Nanobody variants against a DUF2007 domain-containing protein

The binder covers a surface made of a β-strand, the C-terminal helix and nearby loops of the target, a DUF2007 domain-containing protein from Bacteroidota. All structures and outcomes here are computational predictions, untested by experiment.

Target sequence: MENDWKRIKIFTNAIEAEIVKQMLEENGIPAVVLNKQDSSYLFGKIELYVNENAIEIAERLIEEAEGDR

Starting nanobody (VHH) sequence: QVQLQESGGGLVQAGGSLRLSCAASGRTIRRKSMGWFRQAPGKEREFVAAIRSSDGNTYDADSVKGRFAISRDNAKNTVYLQMNSLKPEDTAVYYCAATMSDLPLVDPDDVHYWGQGTQVTVSS

The two are predicted to dock like this:
Amino acid sequence: MENDWKRIKIFTNAIEAEIVKQMLEENGIPAVVLNKQDSSYLFGKIELYVNENAIEIAERLIEEAEGDR
Amino acid sequence: QVQLQESGGGLVQAGGSLRLSCAASGRTIRRKSMGWFRQAPGKEREFVAAIRSSDGNTYDADSVKGRFAISRDNAKNTVYLQMNSLKPEDTAVYYCAATMSDLPLVDPDDVHYWGQGTQVTVSS
Repeated sequence: MENDWKRIKIFTNAIEAEIVKQMLEENGIPAVVLNKQDSSYLFGKIELYVNENAIEIAERLIEEAEGDR
Repeated sequence: QVQLQESGGGLVQAGGSLRLSCAASGRTIRRKSMGWFRQAPGKEREFVAAIRSSDGNTYDADSVKGRFAISRDNAKNTVYLQMNSLKPEDTAVYYCAATMSDLPLVDPDDVHYWGQGTQVTVSS
């Protein structure tokens, strides 16, 4: 309850999710990857979580890593 | 962080048209999936339309299919909702929404950023 975990990004590729998680952790941001089955016909749903107080920083780092295209 | 500001709402007669705009500031929306939701008094916020970032595909709620169209202009960092053949049932506060996830933004739980909302009122 003290630190709420928020879903910051959904991936369809587990390798991409782990790469982003590792990048966030290298920048001092704890992150959790959860692999969830979606009941729709979409393939696996991989969720990346961070603490709510790190959302802005984590989003900035992810956007920088993906490029501003 | 992304800030979203809707505009273009107002009062319109049934059968009329409106074009809502959602201007984004702070960060580009080019790589974000975007959507519109609406909330009528006493009802839950519901999905209206979405545009997926990776392929530009659009998605519409059944209640607005054929009448509403979502589009984006990345150069202006803006998303639009063209609303045609408006009905009194379309009366609601319309919210622009964005997600960093590459998925159709049809679920409010996937929203990262909400706008403030703009009122659309359709009179008979």

Numbering runs sequentially along each chain rather than following an antibody scheme. Residues belong to the binder unless marked as the target's. Each variant is built on, and compared with, the best design so far.

Variant 1. R30S in CDR1 and S101H in CDR3 are made in the starting design, which has no reliable placement on the target and thus no assignable contacts. The pair is predicted to weaken binding and is dropped. The variant's position is also uncertain, leaving no structural explanation.

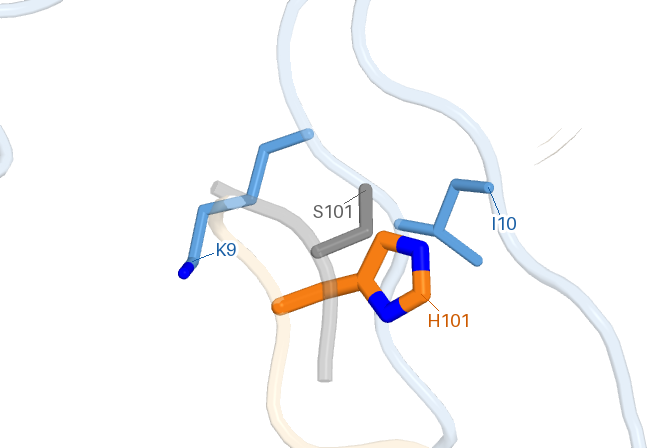
S101H near target Lys9 and Ile10, with the old side chain gray, the new one orange and target residues blue. Each close-up shows one of several predicted models, with close polar atoms joined by dashes; the discussion ignores those that don't recur across predictions.

Variant 2. R31T in CDR1 joins M100R and Y113K in CDR3, again at positions without defined contacts. The combination is computed to be unfavorable and is set aside. The binder still does not settle on the target, and no single mutation can be blamed.

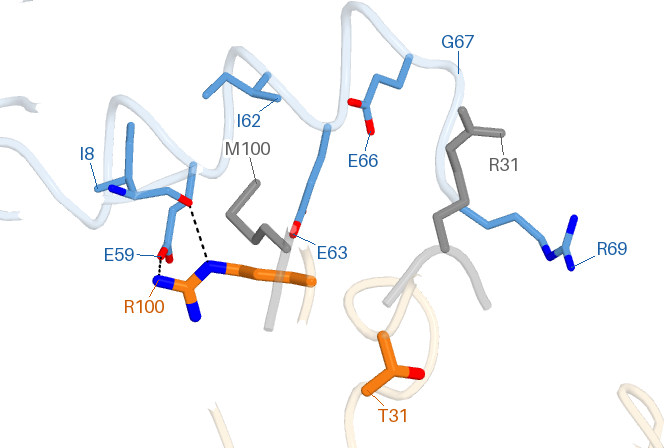
M100R and R31T with target residues including Ile62, Glu63 and Glu66.

Variant 3. R31H alone replaces an arginine that has no known partner. Predicted binding is essentially unchanged, so the starting design stays. Histidine here is not enough to define a binding position.

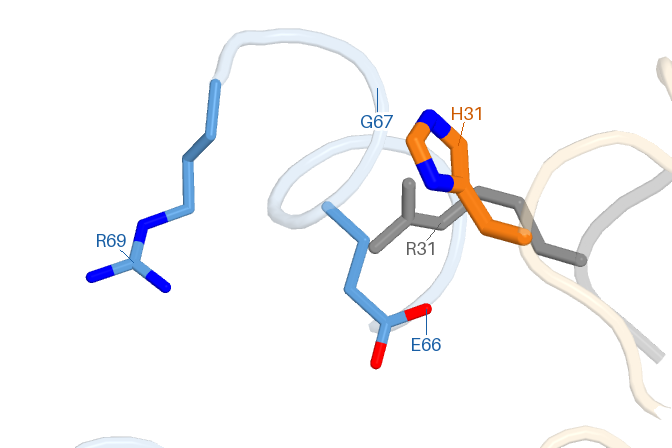
R31H beside target Glu66, Gly67 and Arg69.

Variant 4. R31H is combined with T99L and M100H in CDR3, none of the old residues having defined contacts. Together they are predicted to strengthen binding greatly, giving a new best design so far. The binder now docks. His31 lies against target Glu66 and Asp68, hydrogen bonding to the latter, and Leu99 meets target Ile10. His100 rests on target Lys9, forms a backbone-to-backbone hydrogen bond with target Ile10 and hydrogen bonds to target Glu66. Nonpolar contact and backbone pairing probably anchor CDR3 on the strand. Since R31H alone made no difference, at least one CDR3 mutation appears necessary.

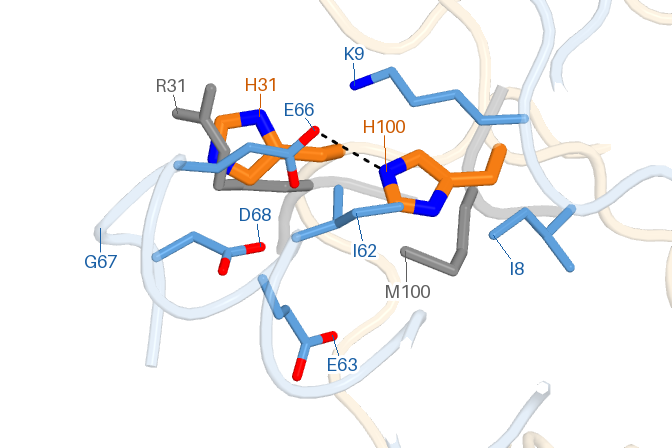
M100H and R31H with target residues including Lys9, Ile62, Glu66 and Asp68.

Variant 5. K32Y in CDR1 replaces a lysine that forms a salt bridge with target Glu63. The mutation is computed to be favorable and is carried forward. Tyr32 only grazes target Glu59, while Arg27 gains contact with that glutamate and Leu103 leaves target Ile10. The tyrosine's own contact explains little; it may instead help CDR1 present Arg27 to the acidic helix.

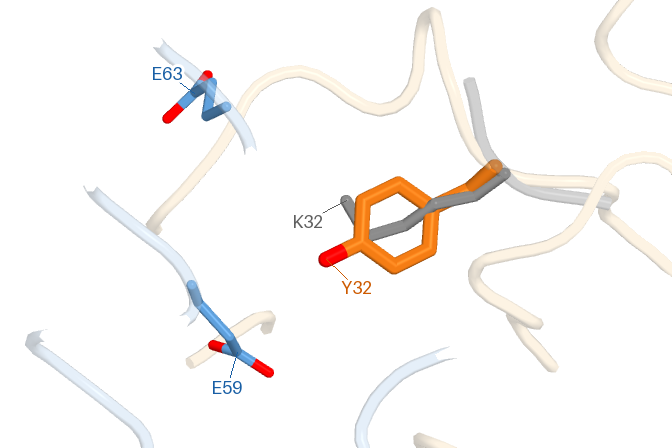
K32Y beside target Glu59 and Glu63.

Variant 6. R30L, H31Y and L99E alter a salt bridge to target Asp68, contacts with target Glu66 and Gly67, and a contact with target Ile10, respectively. A large weakening of binding is predicted, and the set is discarded. Leu30 has no lasting partner, and Tyr31 touches target Glu63 and Glu66 without the hydrogen bond to target Gly67. Glu99 gains a salt bridge to target Arg7 but puts charge against target Ile10. Ser101 and His112 lose hydrogen bonds to the strand, and Asp102, though now paired with its backbone, approaches the like-charged target Glu16. CDR3 may be shifted unfavorably.

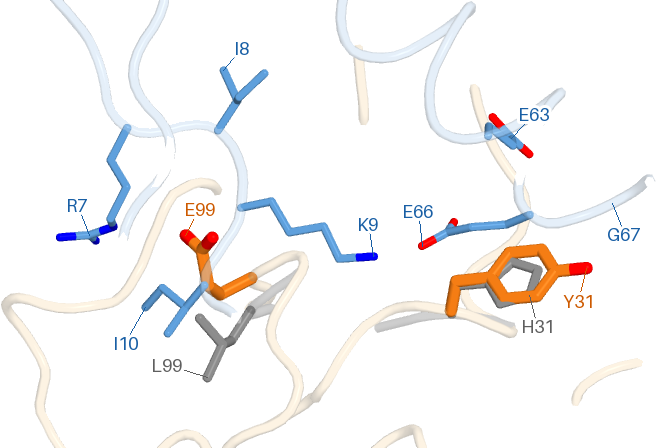
H31Y and L99E with target residues including Arg7, Ile10, Glu63 and Glu66.

Variant 7. R52Y changes a CDR2 arginine with no persistent target contact. It is predicted to weaken binding and is not kept. Tyr52 also stays off the target. Asp109 gains a hydrogen bond, but Gln1, Leu103 and His112 lose contacts with target Glu59, Lys45 and Arg7, respectively, so any effect is presumably indirect.

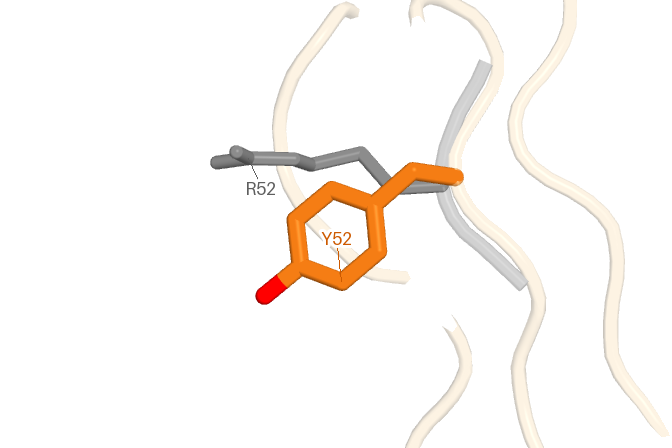
R52Y, with no target residue close enough to draw.

Variant 8. R27L, S101V and D107N are made together. Arg27 forms salt bridges with target Glu59 and Glu63, Ser101 hydrogen bonds to the backbone of target Ile10, and Asp107 pairs with target Lys45. The variant is computed to be strongly unfavorable and is dropped. Leu27 just brushes target Glu63, Val101 touches target Ile10 without the hydrogen bond, and Asn107 disengages. New hydrogen bonds from Thr28 and His31 apparently cannot offset the lost charge pairs.

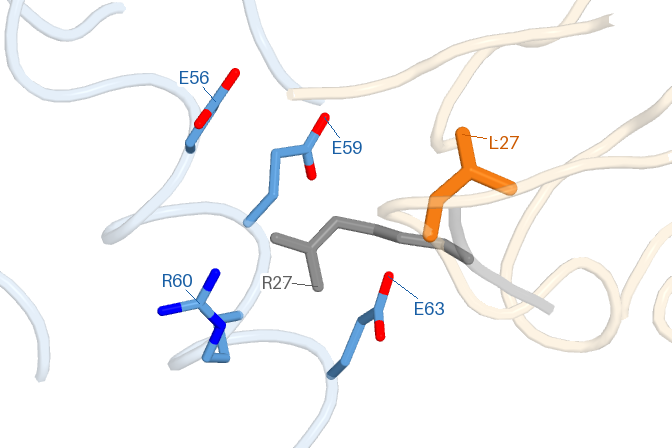
R27L facing target Glu56, Glu59, Arg60 and Glu63.

Variant 9. T28N, L99F and L103R replace a threonine skimming target Glu63, the leucine on target Ile10, and a leucine against target Thr12 and Lys45. Binding is predicted to weaken sharply, and none is retained. The binder can no longer be placed reliably. Phenylalanine may crowd the strand, and arginine may repel target Lys45, but these effects are not separated.

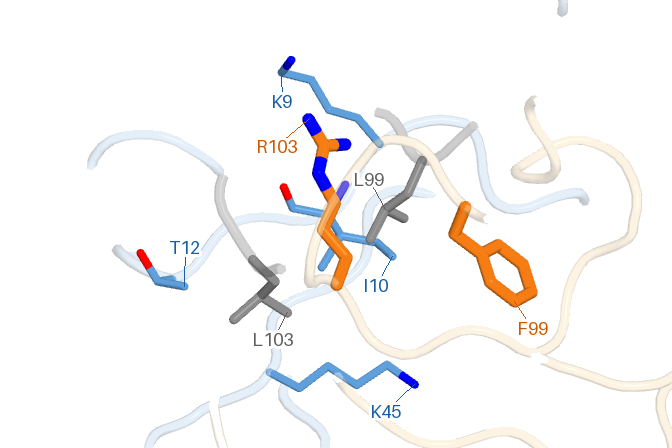
L103R and L99F near target Lys9, Ile10, Thr12 and Lys45.

Variant 10. R27Y, D110I and Y113N change the arginine on the helix, an aspartate that touches target Ile10 and pairs with target Lys45, and a tyrosine hydrogen bonded to target Glu59. The computed effect is very unfavorable, so the best design so far stands. Docking becomes uncertain, plausibly because charge pairing is removed on both sides of the site.

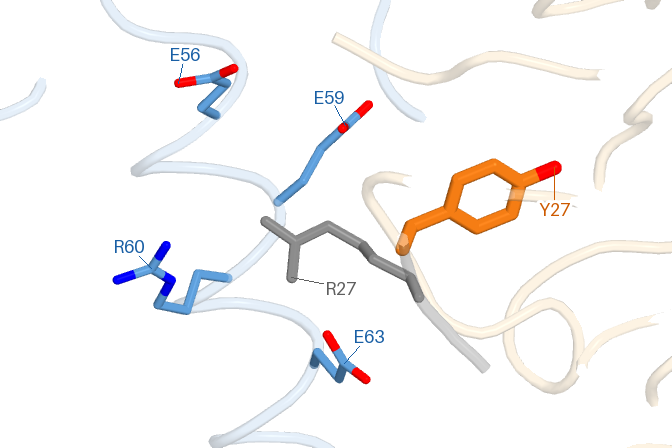
R27Y beside target Glu56, Glu59, Arg60 and Glu63.

Variant 11. R30S is paired with V106R in CDR3. Arg30 touches target Asp68 and Arg69, forming a salt bridge with the former, whereas Val106 has no regular partner. Predicted binding hardly changes, and the pair is not adopted. Ser30 hydrogen bonds through its backbone to target Arg69, and Arg106 stays clear of the target. The salt bridge to the target's tail seems dispensable here.

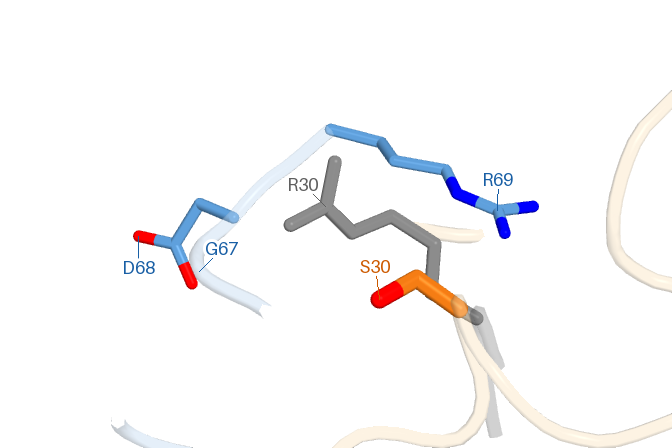
R30S near target Gly67, Asp68 and Arg69.

Variant 12. T28I and D107N replace the threonine near target Glu63 and the aspartate paired with target Lys45. They are predicted to weaken binding and are left behind. Ile28 makes a backbone hydrogen bond to target Glu63 and Leu103 regains target Ile10, but Asn107 again loses its partner. The missing salt bridge is a likely cost, although D107N is not tested alone.

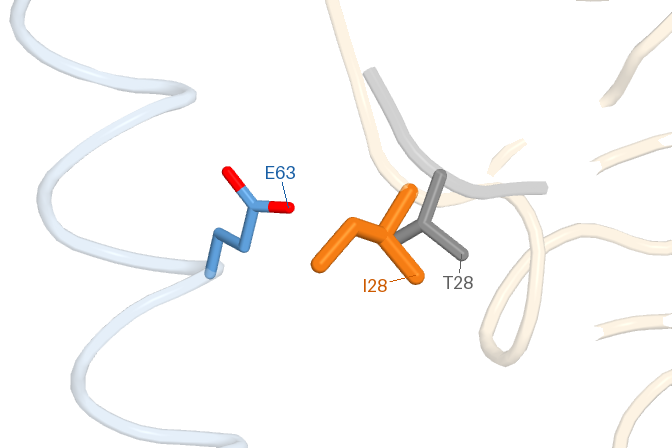
T28I beside target Glu63.

Variant 13. R27G, L99I and Y113K alter the salt bridges to the helix, the contact with target Ile10 and the hydrogen bond to target Glu59. This set is computed to be highly unfavorable and is discarded. Gly27 loses hold of the target, Ile99 still meets target Ile10, and Lys113 only grazes target Glu59. Gln1 also loses its hydrogen bond there. Despite added contacts from His100, a looser grip on the helix probably dominates.

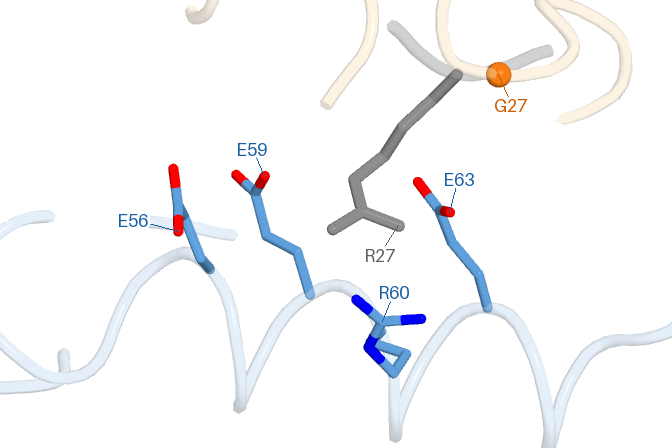
R27G with target Glu56, Glu59, Arg60 and Glu63.

Variant 14. R27Y, R30K and D110T replace residues paired with the target's helix glutamates, Asp68 and Lys45, respectively. Much weaker binding is predicted, and the variant is dropped. Tyr27 and Lys30 make only marginal contact. Thr110 preserves a backbone hydrogen bond to target Arg7 and contact with target Ile10, but has no charge to offer target Lys45. The lost salt bridges likely account for the decline.

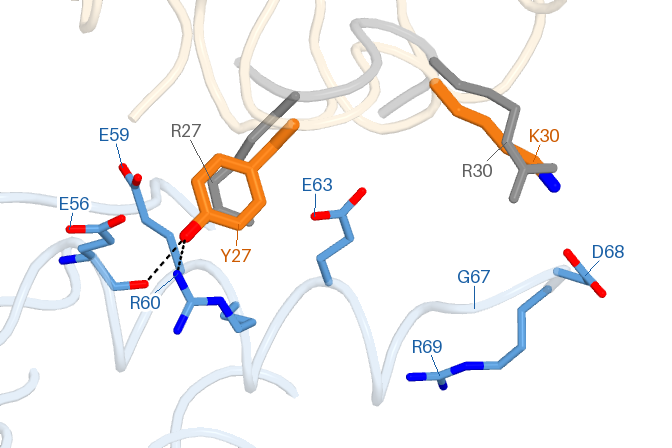
R27Y and R30K with target residues including Glu59, Glu63, Asp68 and Arg69.

Variant 15. D55N changes a CDR2 residue without stable target contact, and H112L changes a CDR3 histidine that lies along target Arg7, Ile8 and Lys9 and hydrogen bonds to the arginine. The pair is predicted to strengthen binding and becomes the best design so far. Asn55 remains off the interface, while Leu112 rests on target Arg7 and Ile8. Gln1 reaches target Ile55, His100 presses against target Glu66, and Asp109 gains a backbone hydrogen bond to target Arg7. Leucine may suit the nonpolar parts of the strand better, though D55N could contribute by removing negative charge from the binder of an acidic target.

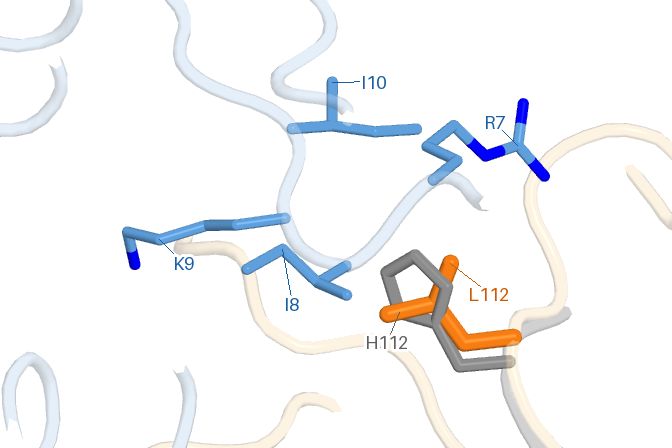
H112L along target Arg7, Ile8, Lys9 and Ile10.

Variant 16. R52Y is tried on the updated design, where Arg52 still lacks a target partner. The computed effect is neutral, and arginine is retained. Tyr52 makes no lasting contact, and Asp102 moves near the like-charged target Glu16. The contacts lost in variant 7 are not lost here, suggesting that the earlier penalty depended on the background.

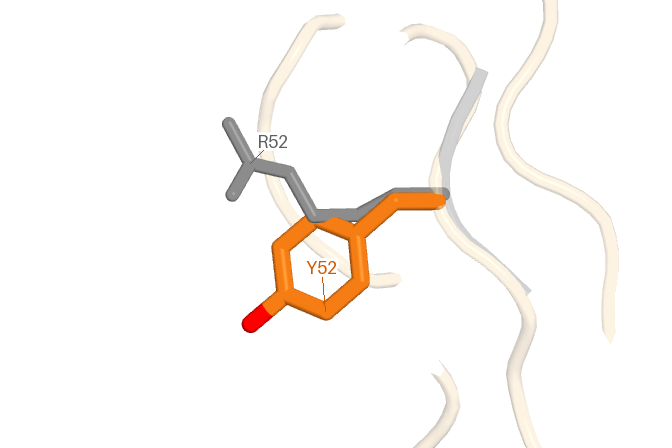
R52Y, with no target residue within drawing range.

Variant 17. R27N alone replaces the arginine that lies against target Glu59 and Arg60 and pairs with target Glu63. It is predicted to weaken binding severely and is not kept. The complex loses its defined arrangement. Short, neutral asparagine presumably supplies neither the reach nor the charge, consistent with the poor predictions for variants carrying leucine, tyrosine or glycine here.

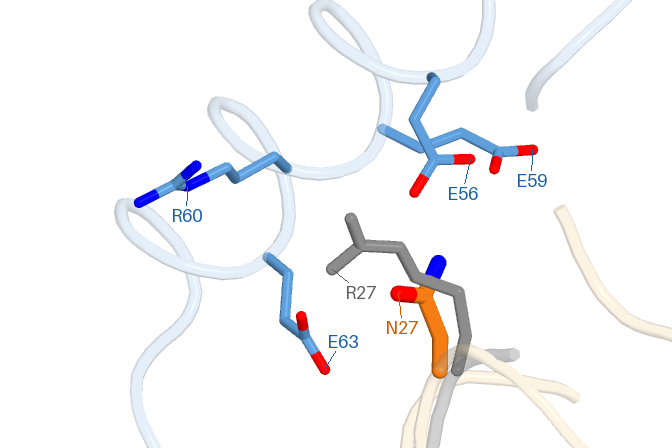
R27N laid onto the earlier design's pose, with target Glu56, Glu59, Arg60 and Glu63.

Variant 18. R30S and S33N change the arginine that hydrogen bonds to the backbone of target Asp68 and a CDR1 serine without steady contact. The pair is computed to be strongly unfavorable and is discarded. No dependable docking remains. Because R30S was tolerated in variant 11, Asn33 may be disturbing the loop, but the different background leaves this uncertain.

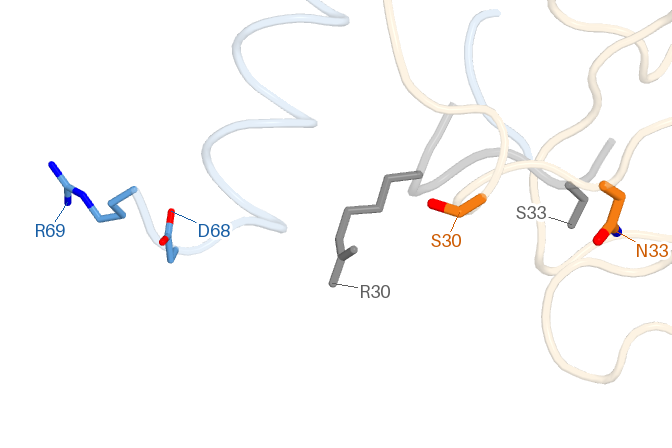
R30S and S33N with target Asp68 and Arg69.

The best design overall is variant 15, which carries R31H, K32Y, D55N, T99L, M100H and H112L. It has a confidently modelled interface and is predicted to bind far more strongly than the starting design.

Final sequence: QVQLQESGGGLVQAGGSLRLSCAASGRTIRHYSMGWFRQAPGKEREFVAAIRSSNGNTYDADSVKGRFAISRDNAKNTVYLQMNSLKPEDTAVYYCAALHSDLPLVDPDDVLYWGQGTQVTVSS

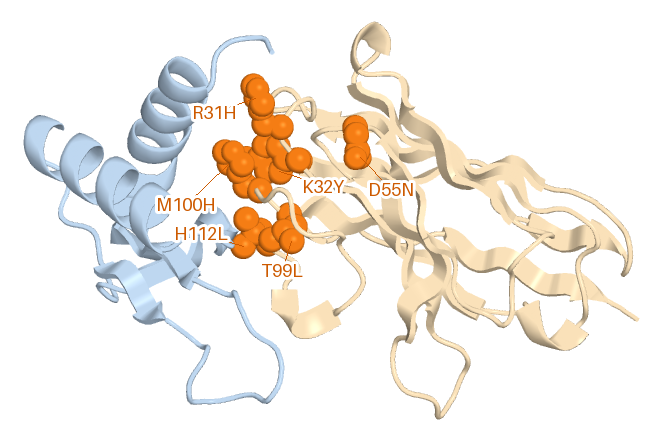
The final complex, with the target pale blue, the binder pale orange and side chains that differ from the start as orange spheres.

On the target's helix, the predictions favor a long, positive side chain at binder position 27, reaching target Glu59 and Glu63. This is the clearest single requirement. Tyr113 and Gln1 add hydrogen bonds to target Glu59, histidines at 31 and 100 meet target Glu66, and tyrosine is preferred to lysine at 32. The Arg30 contact with the target's tail appears less important.

Along target Arg7 to Ile10, the predictions favor CDR3 backbone hydrogen bonds, leucines at 99 and 112, and a small hydrogen-bonding serine at 101. Target Lys45 is best met by Leu103 and by aspartates at 107 and 110, although these preferences come from combined mutations. The predictions argue against replacing Arg27 or neutralizing those aspartates and, more tentatively, against charge or aromatic bulk at 99, positive charge at 103 and asparagine at 33.